# Fitting a minibinder to a UPF0033 domain

Let's begin with the surface our binder covers. The target is a UPF0033 domain-containing protein from Vibrionaceae, and the site is mostly helical: a nonpolar patch of proline, methionine and leucines, alongside arginines, lysines, a tyrosine and an aspartate.

Here is the target: MEIQSLDLREQRCPMALLLAKRACGSLKQGQQIALYIADSGALKDIPRYLEKHGFVFESQSVQGATVLNVTKL

And here is the starting binder, 93 residues long: GKVEIFGLFFRGDNEYAFVIIRKGRLLILETVRKGPKGTIILWKRTYLRSSADYRRIKRDIMEGLRRNFKYSARMIDKVANFLVREVKRILSQ

The predicted pose of the binder on its target:
């Protein structure tokens, strides 16, 4: 099973949030995407967007980044 | 009409967003602060759709971002390019 991914490690808000919202907004119900995030601001803002907009996510720490595994309900 | 809202960032309980409104013959662009006590318009421009000049629209968007936020010129350019693309998409629908 392939999961889409978006590498945002070199992005910070507002671009990080705009890109994340675009990618998550294109998901169909049940589809998943992994977001790779390093910026401290993006790590605060992207989860707030996801919680407000009907996504579930799990976070995992990886080397130098956080991965948000997002599912559209 | 159509309304599309593009979140930029959160600060405290407020979400700062860019809003693209297509209403009849008008294109309306806004930067807003959305909070618990309501929404405040920080910047607004209105255009006739038939006279849309995307170079002018980009410059105006950059002015609105610069006026209200502490971003580098490079970041403002990137965001403005993203938003102009979204304006074009919305006007083509």
């Amino acid at each position: 099973m392939e999961i889409q991914s978006l590498d945002l490690r070199e992005q910070r808000c507002p671009m990080a949030l705009l890109l994340a919202k675009r990618a998550c907004g294109s998901l169909k119900q049940g589809q998943q995407i992994a977001l790779y995030i390093a910026d401290s601001g993006a790590l605060k803002d992207i989860p707030r967007y996801l919680e407000k907009h009907g996504f579930v996510f799990e976070s995992q720490s990886v080397q130098g980044a956080t991965v948000l595994n997002v599912t559209k309900l | 009409g159509k309304v599309e809202i593009f979140g930029l960032f959160f600060r405290g309980d407020n979400e700062y967003a860019f809003v693209i409104i297509r209403k009849g013959r008008l294109l309306i662009l806004e930067t807003v602060r959305k909070g618990p006590k309501g929404t405040i318009i920080l910047w607004k421009r209105t255009y006739l759709r038939s006279s849309a000049d995307y170079r002018r629209i980009k410059r105006d968007i950059m002015e609105g971002l610069r006026r209200n936020f502490k971003y580098s010129a490079r970041m403002i350019d990137k965001v403005a390019n993203f938003l102009v693309r979204e304006v074009k998409r919305i006007l083509s629908q």

The binder's first strand and second helix cover the target's P14, M15 and L18, while binder residues F10, G12 and E15 meet a charged patch formed by the target's D45, R48 and K52.

Every structure and binding change you'll see is computed, and none is measured. Each round makes substitutions in the best binder so far, which I'll call the template.

## 1. M75L

When you put M75L into the binder, predicted affinity falls. Both methionine and leucine rest against the target's P14 and M15 from this spot on the second helix, so the contacts don't explain the loss. Perhaps the unbranched chain fits more comfortably.

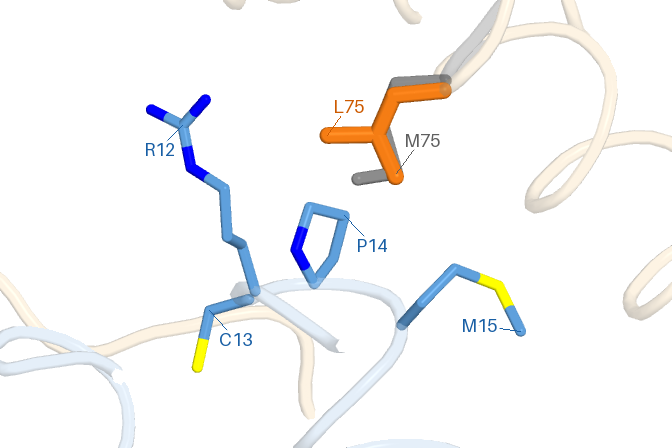
M75L beside target P14 and M15, with the old side chain gray, the new one orange and target residues blue. Here and below, any dashes link polar atoms that lie close in one sampled model; the text goes by what most predictions agree on, which may be fewer bonds.

## 2. F10R

In simulations of the complex, the F10R variant is predicted to bind less favorably than the template. F10, on the first strand, lies against the target's D45, R48 and K52. Arginine keeps only R48, whose positive charge probably repels it. The binder also loses G12's backbone hydrogen bond to target R48 and V79's contact with target P14.

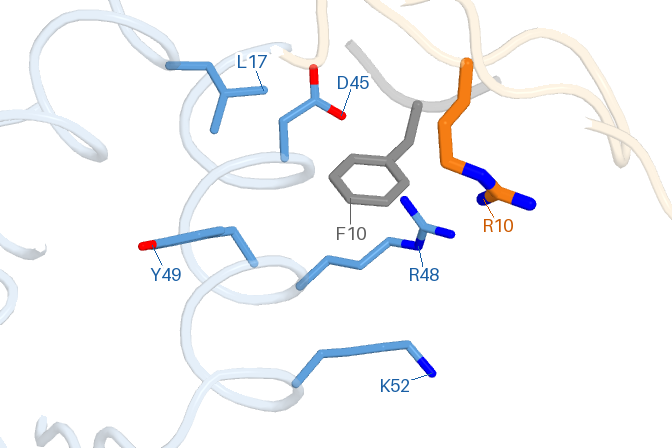
F10R among target D45, R48 and K52.

## 3. G7E, Y71H and K78V

According to the structural model, combining G7E, Y71H and K78V sharply decreases predicted binding. In the template, G7 skims the target's L17, L18 and K21, loop residue Y71 meets target P14, and K78 leans on target M15. The variant can't be placed reliably, and we can't single out a culprit.

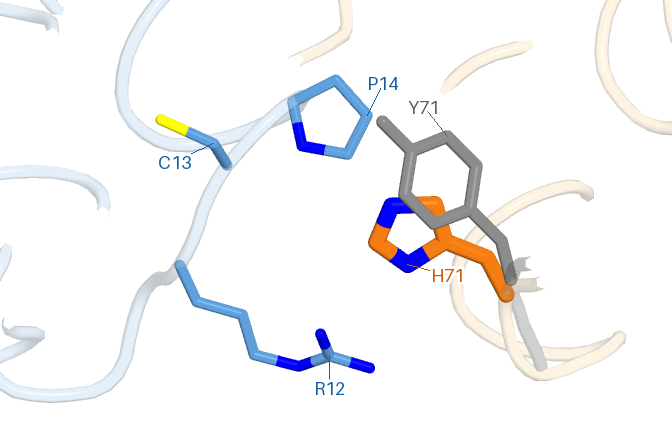
Y71H near target R12, C13 and P14, with the variant overlaid on the template's pose.

## 4. F82Y

With F82Y, the modelled binder appears to hold the target about as tightly. F82, on the second helix, covers the target's M15, L18, L19 and R22. Tyrosine gives up L19 but hydrogen-bonds to the backbone of L18, plausibly an even trade. We keep phenylalanine.

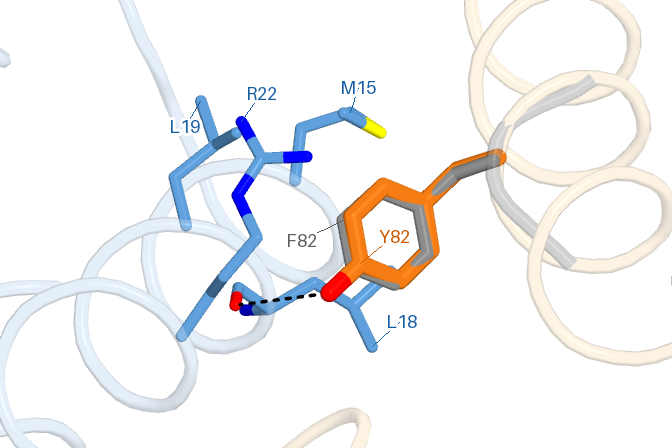
F82Y with target M15, L18, L19 and R22.

## 5. V79I

If V79I is tested, it is expected to come out behind the template. Both side chains sit against the target's P14, M15 and L18. Isoleucine's extra carbon finds no new partner, and may crowd a spot that valine already fills.

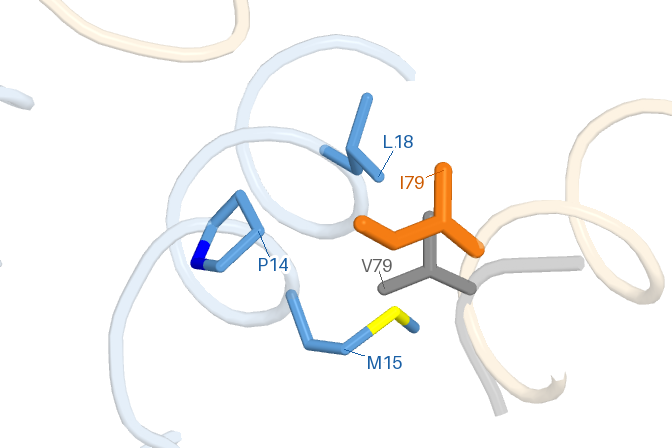
V79I facing target P14, M15 and L18.

## 6. F10I, E15N and Y71R

Computed binding strength for the variant with F10I, E15N and Y71R is far lower than for the template. This removes the ring beside target R48, the salt bridge from the second strand to target K52, and the ring on target P14. Any of these could matter, and no dependable complex emerges to tell us which.

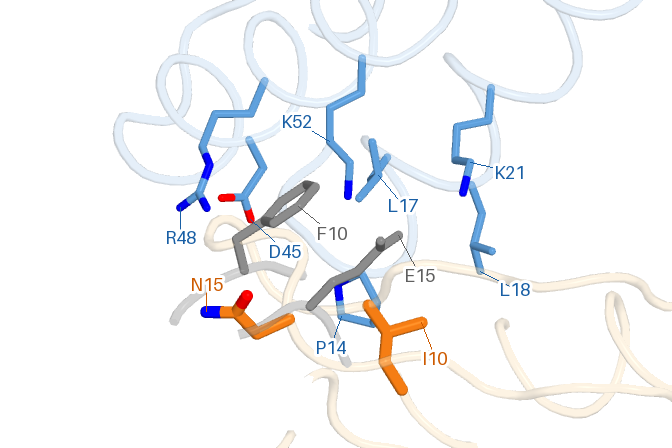
F10I and E15N near target D45, R48 and K52, with the variant overlaid on the template's pose.

## 7. V79P

Put V79P into the binder, and predicted affinity plunges. Valine nestles against the target's P14, M15 and L18, whereas the variant's placement is uncertain. Proline lacks the backbone amide hydrogen that a helix relies on, so it probably distorts the second helix.

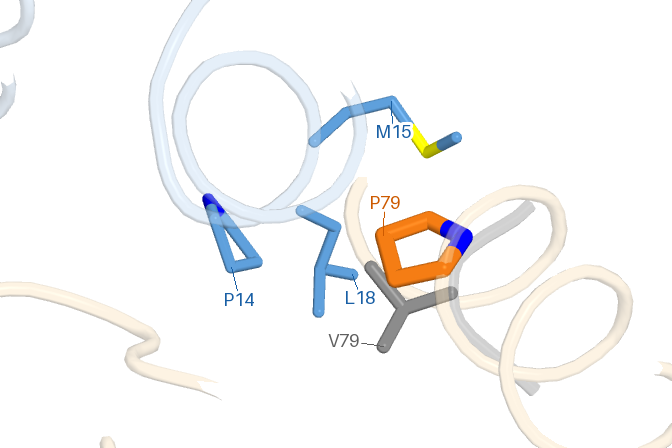
V79P with target P14, M15 and L18.

## 8. F9D

In simulations, the F9D variant is predicted to bind less favorably than the template. Either residue only grazes the target's L17 and D45, so the contacts offer little explanation. Aspartate is a poor strand former and might unsettle the binder's own fold.

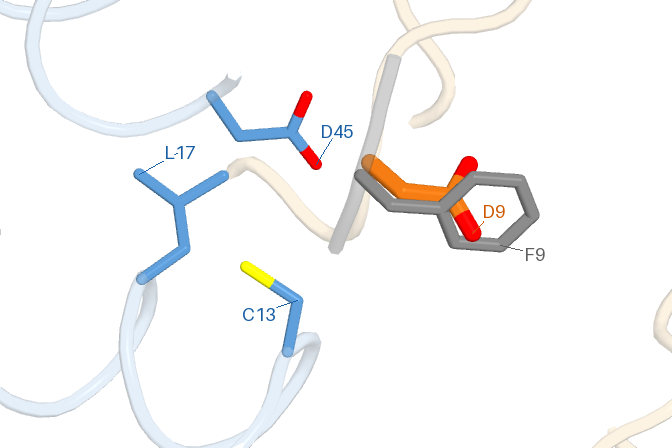
F9D near target C13, L17 and D45.

## 9. F10K, M75L and F82D

The model has F10K, M75L and F82D together greatly decreasing computed binding. It gives no trustworthy arrangement, but two rings have become charges: lysine where F10 meets target R48 and K52, and aspartate where F82 covers target M15, L18 and L19. M75L is unfavorable alone, though we can't apportion this loss.

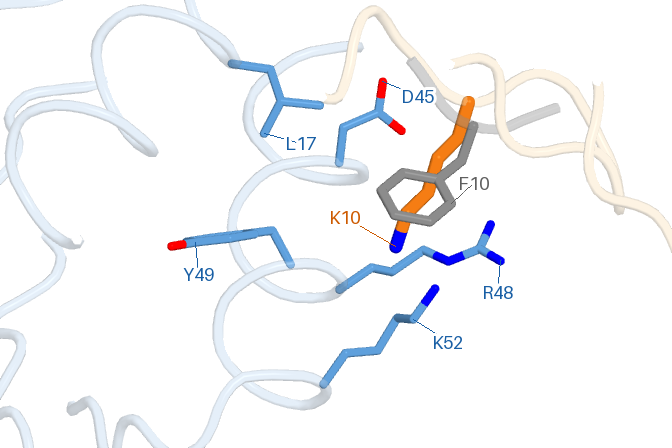
F10K near target D45, R48 and K52, with the variant overlaid on the template's pose.

## 10. F10K

With F10K alone, the modelled binder appears to hold on far less tightly. The ring's packing disappears, and lysine brings a positive charge close to the target's K52. As with arginine, G12 loses its bond to target R48 and V79 slips off target P14. This substitution could be enough to account for the previous round.

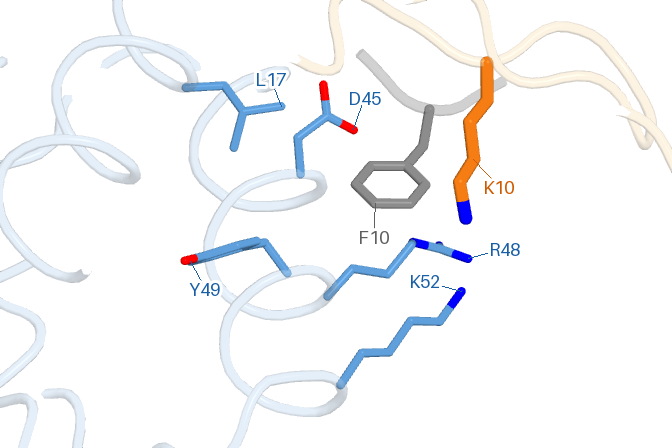
F10K among target D45, R48, Y49 and K52.

## 11. L8M, F10L and K78R

If L8M, F10L and K78R are tested together, the prediction puts them far behind the template. L8 presses on the target's P14 and L18, which methionine merely brushes. Leucine at position 10 keeps target D45 and R48 but loses K52. R78 retains target M15 and adds a hydrogen bond to target Q11, apparently too little to offset looser packing along the strand.

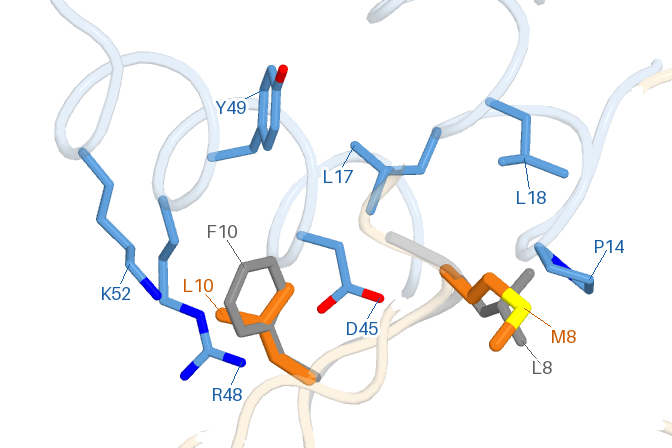
F10L and L8M with target P14, L18, D45 and R48.

## 12. G7D

Predicted binding strength for the G7D variant is far higher than for the template. Glycine hardly reaches the target, while aspartate settles against its L17. The binder's F10 also picks up target L17 while letting go of K52. A negative charge may suit this basic neighborhood, but the new contacts suggest packing as the reason. This variant becomes our template.

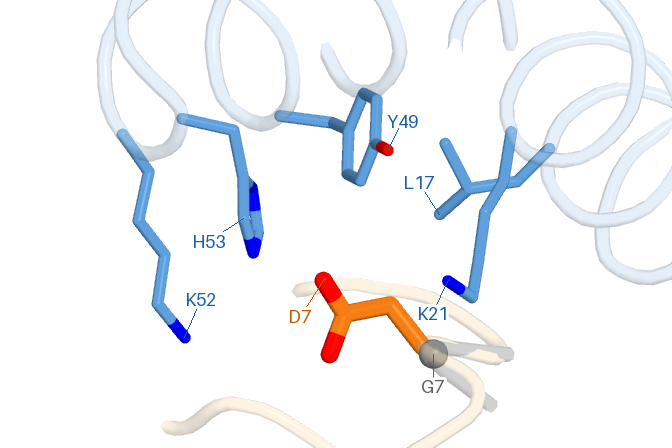
G7D with target L17, K21, Y49 and K52.

## 13. F10P

When you put F10P into this template, modelled affinity falls steeply. F10 now contacts the target's L17, D45, R48 and Y49, with a backbone hydrogen bond to D45. Proline only skims target L17 and R48, and V79 loses target P14. Losing both ring and hydrogen bond likely explains the drop.

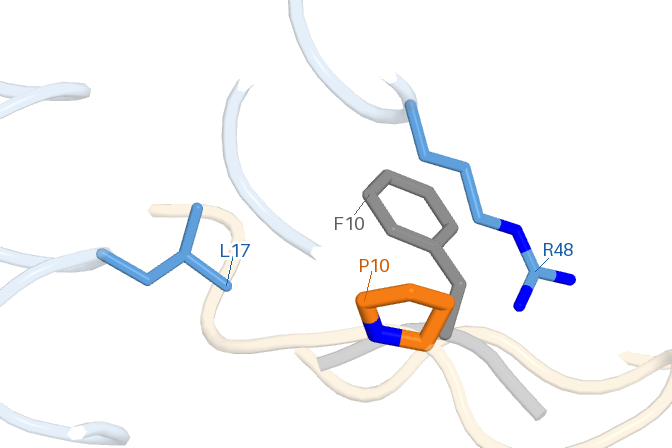
F10P near target L17 and R48, with the old binder overlaid on the new pose.

## 14. K78M

In simulations, the K78M variant is predicted to bind about as favorably as the template. Both residues lie along the target's M15, suggesting that this contact needs a long chain more than a charge. A salt bridge appears between binder D7 and target K52 without clear benefit, so K78 stays.

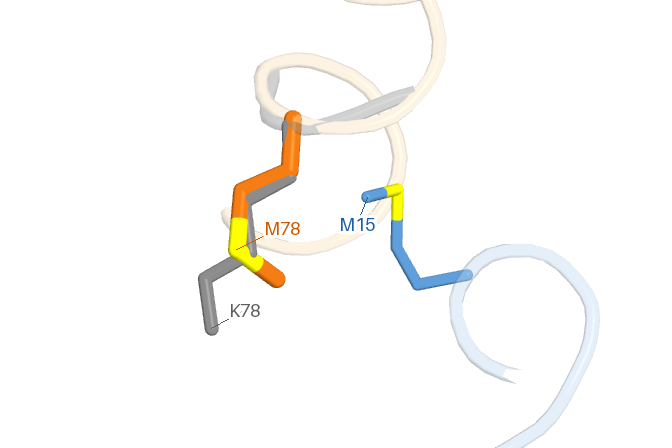
K78M beside target M15.

## 15. G12T, F82W and E86Y

According to the model, combining G12T, F82W and E86Y severely decreases predicted binding. In the template, G12's backbone bonds to target R48, F82 covers the nonpolar patch, and E86 just reaches target R22. Each substitution adds bulk, so crowding is possible, but without a credible complex the cause stays open.

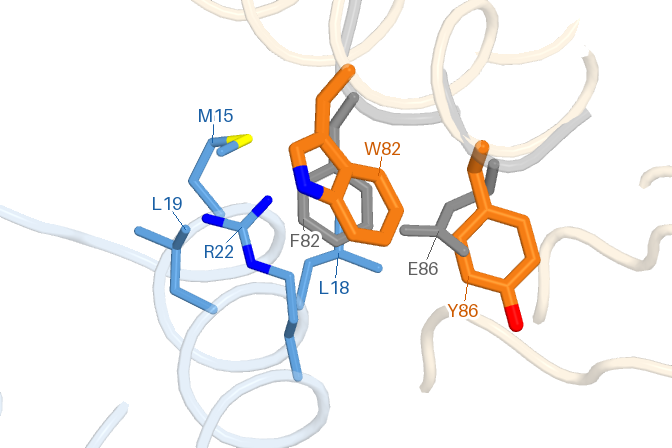
F82W and E86Y near target M15, L18, L19 and R22, with the variant overlaid on the template's pose.

## 16. D7P, Y71F and R85E

With D7P, Y71F and R85E, the binder is predicted to grip more tightly. Proline keeps aspartate's contact with the target's L17 and adds its K21 and Y49, so position 7 apparently needn't be charged. F71 meets target P14 as tyrosine does. E85 makes no lasting contact, but removes a positive charge near target R22. The credit can't be divided, and all three go forward.

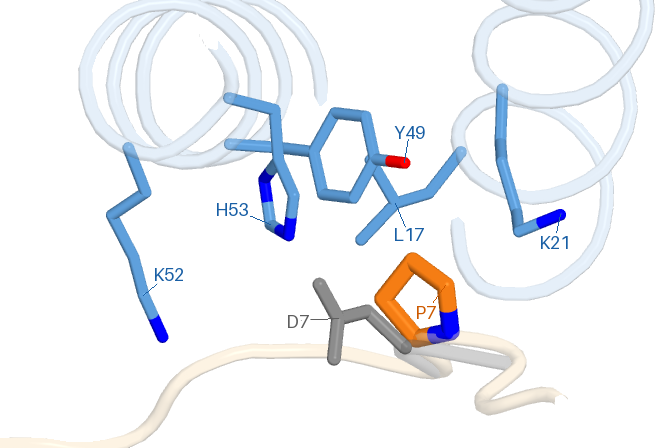
D7P with target L17, K21 and Y49.

## 17. I5V

If I5V is tested, it is expected to finish roughly level with the template. Both residues, on the first strand, scarcely touch the target's K21, which may be why trimming a carbon matters so little. We keep isoleucine.

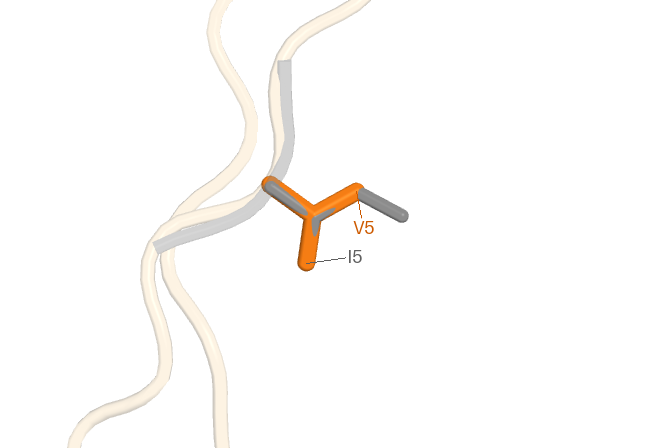
I5V, with no target residue close enough to be drawn.

## What this target wants

The best design comes from round 16 and carries G7P, Y71F and R85E relative to the start, with far better predicted binding.

Here is its sequence: GKVEIFPLFFRGDNEYAFVIIRKGRLLILETVRKGPKGTIILWKRTYLRSSADYRRIKRDIMEGLRRNFKFSARMIDKVANFLVEEVKRILSQ

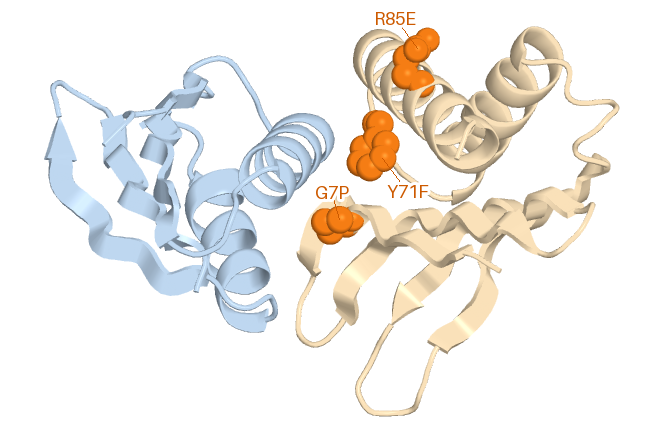
The final complex, with the target pale blue, the binder pale orange and side chains that differ from the start as orange spheres.

So what do the predictions favor? On the binder's first strand, they favor phenylalanine at 10 and a compact side chain at 7, proline or aspartate, that reaches the target's L17. F6 and L8 cover target L18, and F9 is worth keeping despite its slight contact.

Over the target's P14, M15 and L18, they favor closely fitted nonpolar residues: a ring at 71, methionine at 75, valine at 79, and phenylalanine or tyrosine at 82. Position 78 accepts lysine or methionine. Around this core, the final model pairs E4 with target K21, E15 with target K52, and G12's backbone with target R48.

They disfavor positive charge at 10, aspartate at 9, and proline at 10 or 79. And even swaps as mild as M75L or V79I cost predicted affinity, so keeping the same contacts is no guarantee of keeping the fit.